Engineer: The target is a protein-tyrosine-phosphatase from the Terrabacteria group.

Target sequence: MVADRIRILFVCHGNICRSTMAQCVLQHMVDERGLSGRFTIDSAATTNEEIGMPIYPPAREKLRAEGVPIVAHRARKIQAGEQDGWTHIVCMDEENVRHLRRILGPENCGKVRKLLSYVGEEGDVADPWYTGDFDATYDDVVRGCAAFLENELS

Starting binder: QEERRERMEERMERMMEAFQRRHQEYMKRNANQGGSREEQEEAERIYRKAYHNFQEWIEEFAEEQQQ

The two are predicted to dock like this:
Amino acid sequence: MVADRIRILFVCHGNICRSTMAQCVLQHMVDERGLSGRFTIDSAATTNEEIGMPIYPPAREKLRAEGVPIVAHRARKIQAGEQDGWTHIVCMDEENVRHLRRILGPENCGKVRKLLSYVGEEGDVADPWYTGDFDATYDDVVRGCAAFLENELS
Amino acid sequence: QEERRERMEERMERMMEAFQRRHQEYMKRNANQGGSREEQEEAERIYRKAYHNFQEWIEEFAEEQQQ
């Protein structure tokens, strides 16, 4: 039995919006498909600014409006060496990539890619902390998570 | 108990200061790139909404710690 074959860590700046939303969205997708036994899904920040905080309210409200359950989670920072416990580390933008290279060491970032690369795009998931646009962020998260899941199940 | 409450209050103040600093830096970057009047007004609207949401977030967290 291969219950935890895919172990994915979503990463963003503060672990209160984008990566937390992605965690909730992907968890929901796998739960609906009866695949939860094959996935371990978590999220983390590249910074220590928000450690211990719950999901940011507008991100939470967007997920609720879309019928996506909120996972129990508190913001935490990714630790050096943690990459060995994950099959995938999926971040949101180029700042995240730079921070992960610093935290993990460049030689340890083989598992790191941006979420929208699964859709074949070079762009970032915009930070709704600055844009104020949680709908656009949610749409990008859903597109990326769906493409990720398609890629891993094919 | 009183020391724990004071430490939490100090952390919330630091988080608010960091929030304000990050948004001020963002607003300066947009202004330096020659944003139009409409773009500057939109940025201010976004900041006001973010400030309100951040205050709510901090208040919810503080209430959770007291229960």

Analyst: All structures and binding outcomes here are computed predictions, not assay measurements.

Engineer: True or false: Y26→Q/F54→M/E56→I weakens the binder in the predictions.

Analyst: True, predicted binding is weaker. Binder Y26 and F54 rest against target Y130 and W129, while E56 has no steady partner. The variant has no reliable placement, perhaps because it gives up aromatic packing.

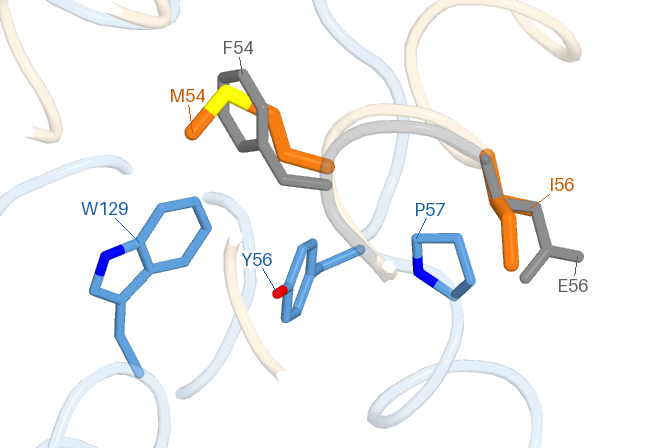
F54→M and E56→I near target Y56, P57 and W129, with old side chains gray, new ones orange and target residues blue. These views use one predicted model apiece and draw its polar contacts as dashes; the text counts only contacts that most of the models share.

Engineer: How does Y26→F/W57→V affect computed affinity?

Analyst: It falls sharply, and the binding position becomes uncertain. Binder Y26 loses only a hydroxyl, but W57, on the second helix, packs against target I16, E50, M53, Y56, P57 and W129 and hydrogen-bonds to the backbone of P54 and I55. Valine is probably too small to replace it.

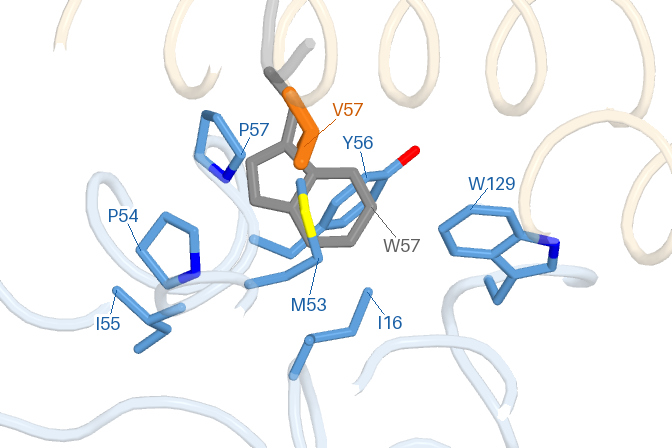
W57→V beside target I16, M53, Y56, P57 and W129.

Engineer: Does R11→L/H23→G/F61→Y compromise predicted binding?

Analyst: Yes, and no clear complex emerges. Binder R11 and H23 hydrogen-bond to the backbone of target I51 and W129, which leucine and glycine cannot do through a side chain. Binder F61 covers target M53 and P54. The three effects can't be separated.

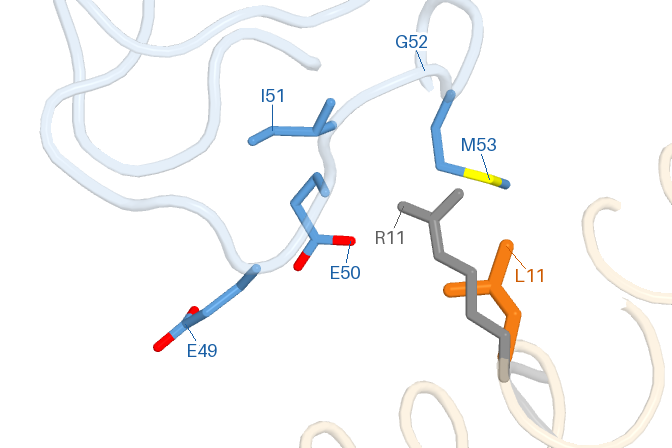
R11→L near target E49 through M53, with the variant overlaid on the earlier design's pose.

Engineer: Is M15→K/Y26→W/A50→P a predicted gain, loss or neutral?

Analyst: A large loss, with no trustworthy fit. Lysine puts a charge where binder M15 meets the nonpolar target M53, and tryptophan adds bulk by target Y130. Proline may also distort the second helix where A50's backbone hydrogen-bonds to target Y56.

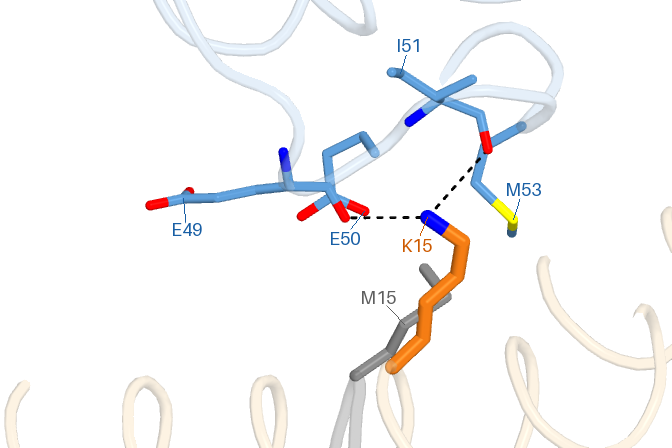
M15→K near target E49, E50, I51 and M53.

Engineer: True or false: R22→H/Y26→Q/F61→M lowers modelled affinity.

Analyst: True, by a lot, and the docking is unresolved. Binder R22 forms salt bridges with target E49 and E50, which the shorter, mostly neutral histidine is unlikely to keep. The rings facing target Y130, M53 and P54 go too.

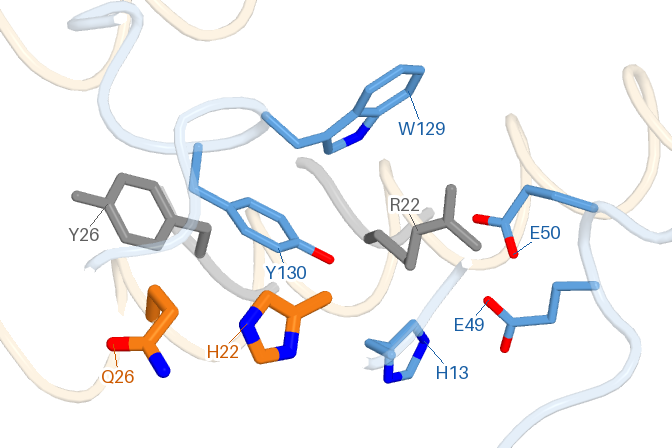
R22→H and Y26→Q near target H13, E49, E50, W129 and Y130.

Engineer: What is the expected effect of F19→R/I46→L/E64→G?

Analyst: Predicted affinity decreases. Binder F19 lies against target W129, I46 against T131, and E64 pairs with R74. The new arrangement is uncertain, but swapping a ring for a charge and removing a salt bridge could both hurt.

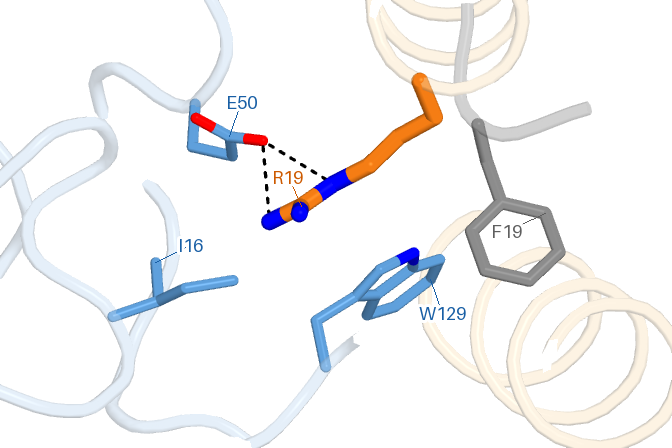
F19→R near target I16, E50 and W129.

Engineer: Does H23→G/W57→H compromise modelled binding?

Analyst: Yes, and the binder finds no definite position. Glycine removes the side chain that meets target W129. Histidine keeps a ring at binder position 57 but, like valine, probably covers too little of tryptophan's broad site.

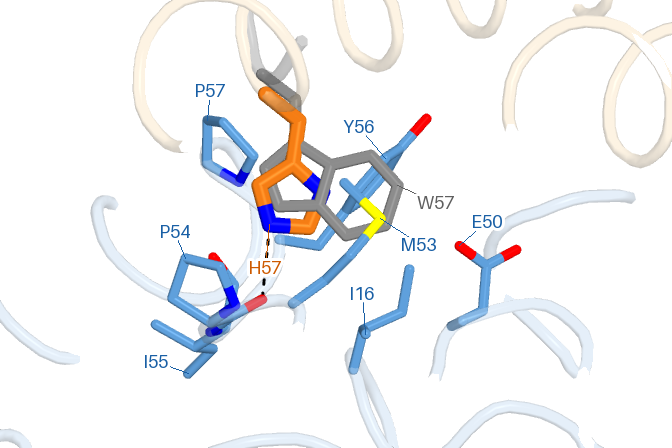
W57→H among target I16, E50, M53, Y56 and P57.

Engineer: Gain, loss or neutral in the predictions: I46→V/E60→R/F61→Y?

Analyst: A heavy loss, without a dependable structure. Binder E60 forms a salt bridge with target R60, so arginine may turn attraction into repulsion. Valine also shortens the side chain at target T131, and tyrosine adds a hydroxyl near M53 and P54.

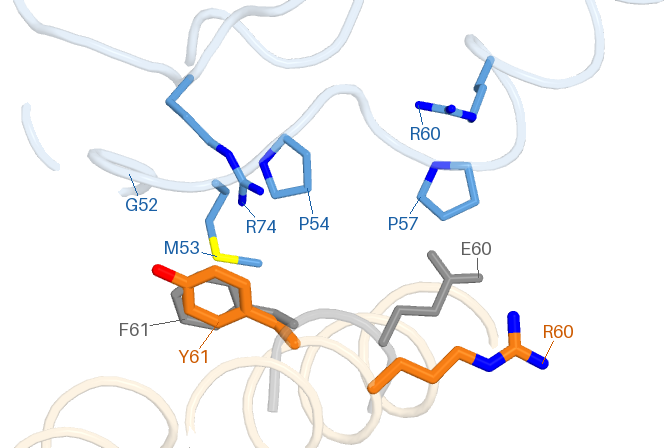
F61→Y and E60→R near target M53, P54, R60 and R74.

Engineer: True or false: A50→V/N53→A/E56→I is predicted to bind more weakly.

Analyst: True, so the starting binder remains the working design. Binder A50 and N53 both meet target Y56, and N53 also reaches P58. Valine might crowd that spot and alanine underfill it, though the structure is too uncertain to tell.

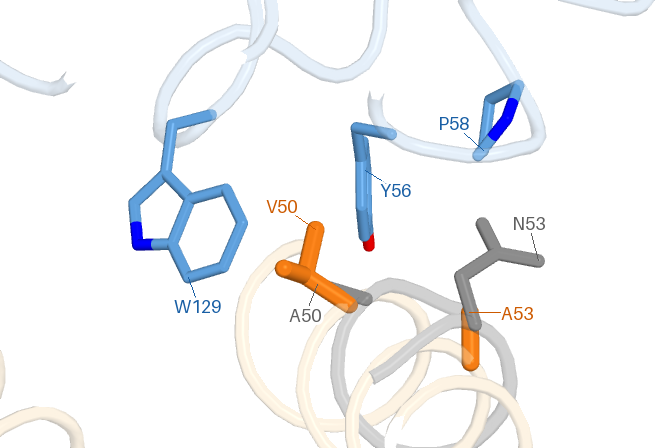
A50→V and N53→A near target Y56, P58 and W129.

Engineer: Evaluate the effect of R22→K/F54→Y/F61→Y on predicted affinity.

Analyst: It increases, and this becomes the working design. Binder K22 keeps the salt bridge to target E49, loses E50 and leans on W129. Y54 still packs against target W129, and Y61 holds M53 but not P54. Binder N53 also leaves target Y56, and W57 leaves W129. These contacts don't explain the gain, but F61→Y, present in earlier losses, is evidently tolerable here.

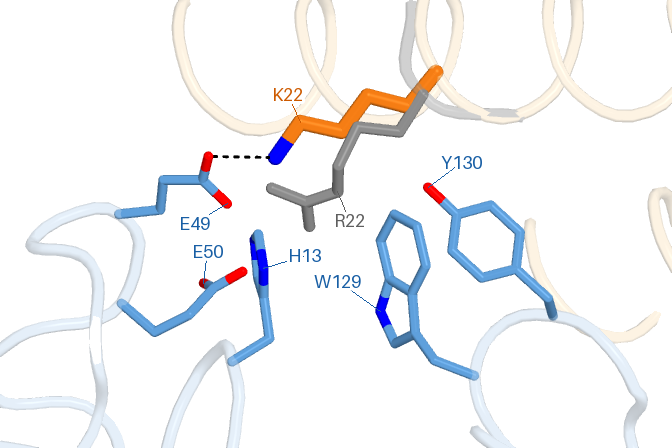
R22→K near target H13, E49, E50, W129 and Y130.

Engineer: Does R11→V/H23→M/E60→D compromise predicted binding relative to that design?

Analyst: Yes. Valine loses binder R11's hydrogen bonds to the backbone of target E49 and I51. M23 keeps target W129 but drops Y130, while D60 preserves the salt bridge. Binder Y61 slips off target M53, and new packing on target Y56 and P57 apparently doesn't compensate.

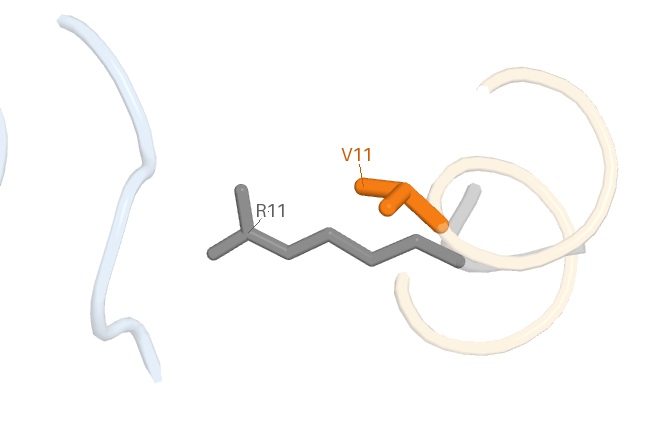
R11→V, with the old binder overlaid on the new pose and no target residue near enough to draw.

Engineer: Label F19→L/K22→W/E60→K a computed gain, loss or neutral.

Analyst: A large loss, with no credible placement. Tryptophan cannot pair with target E49 as lysine does, and K60 would face target R60 with a like charge. Leucine also removes a ring beside target W129.

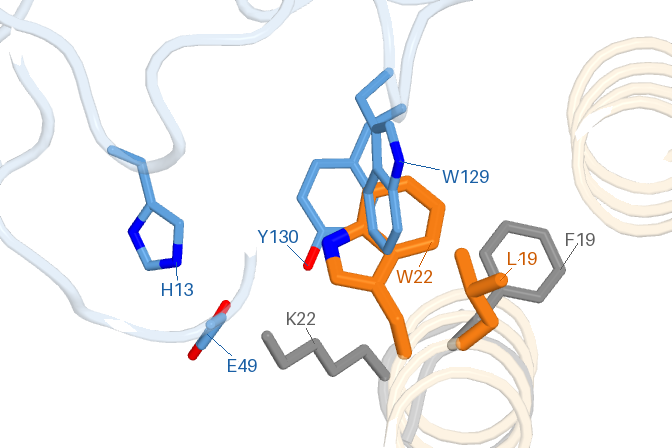
K22→W and F19→L near target H13, E49, W129 and Y130, with the variant overlaid on the earlier design's pose.

Engineer: True or false: K22→R/H23→W weakens computed binding.

Analyst: False, predicted binding strengthens, and both mutations are kept. The restored R22 bridges target E49 and E50, hydrogen-bonds to H13 and packs against W129. W23 offers target W129 and Y130 a larger ring than histidine, and binder Y54 gains a hydrogen bond to target E50. Together these seem to outweigh lost contacts with target P58 and the E49 and P54 backbone.

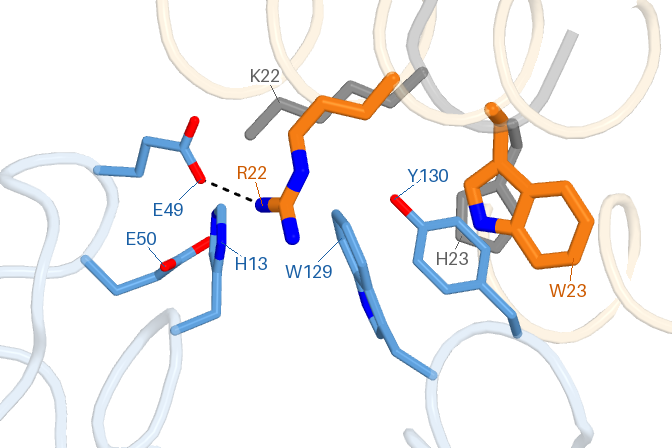
K22→R and H23→W near target H13, E49, E50, W129 and Y130.

Engineer: What does A50→R/Y54→F do to modelled affinity?

Analyst: It drops steeply, leaving the complex ill-defined. Binder A50 only grazes target Y56, yet arginine may be too bulky there. Phenylalanine lacks the hydroxyl that binder Y54 offers target E50.

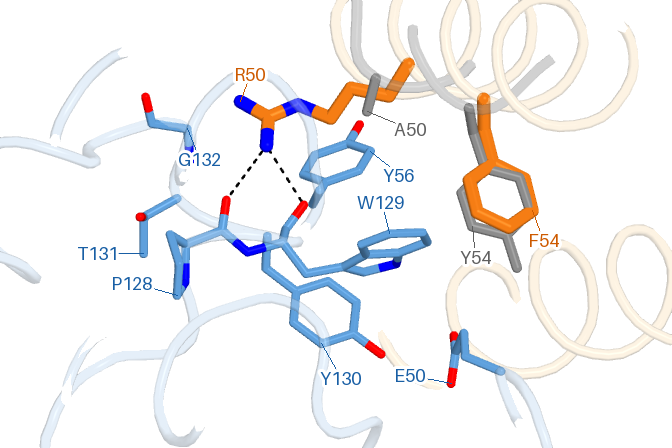
A50→R and Y54→F near target E50, Y56, W129 and Y130.

Engineer: Does M15→F/Y54→F compromise expected binding?

Analyst: Yes, severely in the prediction. Binder F15 meets target E50 and M53 as methionine does, but F54 loses E50 and W129 and just brushes Y56. Binder R11 and R22 lose hydrogen bonds to target I51 and H13, and binder E56 nears the like-charged target E61, although N53 gains packing. Both Y54→F variants fare badly, suggesting the hydroxyl matters in this design, but neither isolates it.

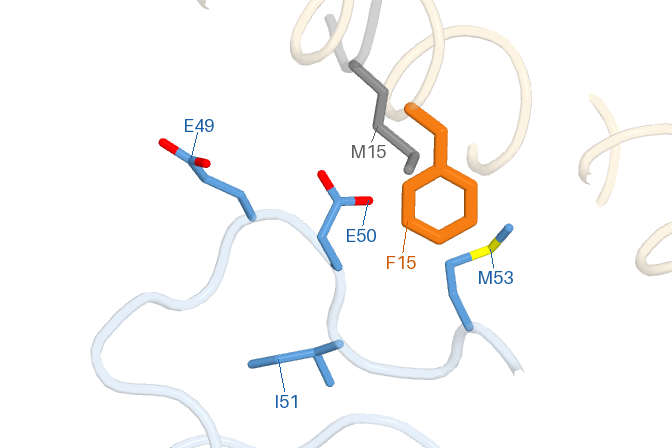
M15→F near target E49, E50, I51 and M53.

Engineer: Predicted gain, loss or neutral for A18→N/N53→I/I58→L?

Analyst: A gain, and all three are kept. Binder N18 reaches target E49, where alanine has no steady contact. I53 packs against target Y56, P57 and P58, whereas asparagine only skims that patch, and L58 turns a glancing touch on target M53 into packing. Fuller nonpolar coverage plausibly helps, though no mutation earns the credit alone.

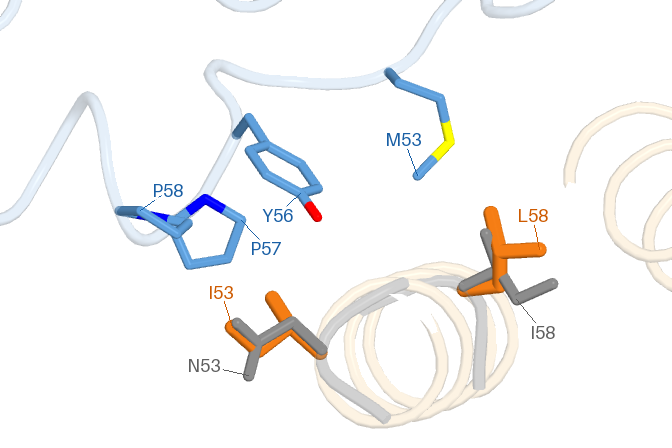
N53→I and I58→L beside target M53, Y56, P57 and P58.

Engineer: Which design is best overall?

Analyst: That last one, carrying A18→N/H23→W/N53→I/F54→Y/I58→L/F61→Y. It is predicted to bind far better than the start, with a confidently modelled interface.

Final binder: QEERRERMEERMERMMENFQRRWQEYMKRNANQGGSREEQEEAERIYRKAYHIYQEWLEEYAEEQQQ

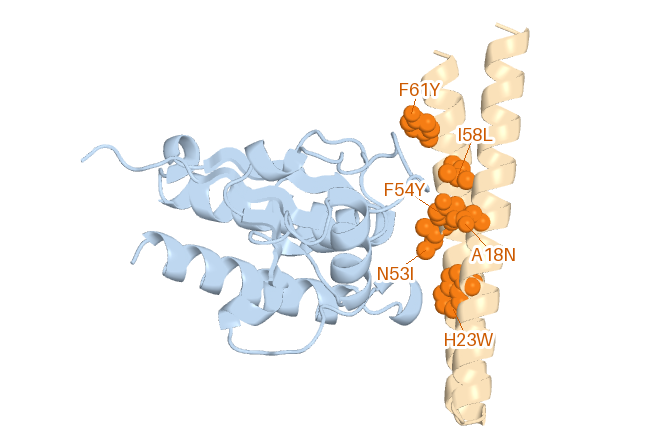
The whole final complex, with the target pale blue, the binder pale orange and side chains changed from the start as orange spheres.

Engineer: What does this target want from a binder?

Analyst: The predictions favor tryptophan at binder position 57, spanning target I16, E50 and M53 through P57. Around it, binder M15, L58 and Y61 cover target M53, and I53 suits the Y56, P57 and P58 patch. Aromatic side chains at binder positions 19, 23, 26 and 54 meet target W129 and Y130, with I46 on T131.

For polar contacts, they favor binder R22 at target E49, E50 and H13, Y54's hydroxyl at E50, and R11 at the I51 backbone, with N18 packed beside E49.

They disfavor shrinking binder W57, stripping side chains from the W129 and Y130 patch, placing a positive charge at position 60, or replacing A50 with proline or something larger. Every variant combines mutations, so these single-position preferences remain inferences.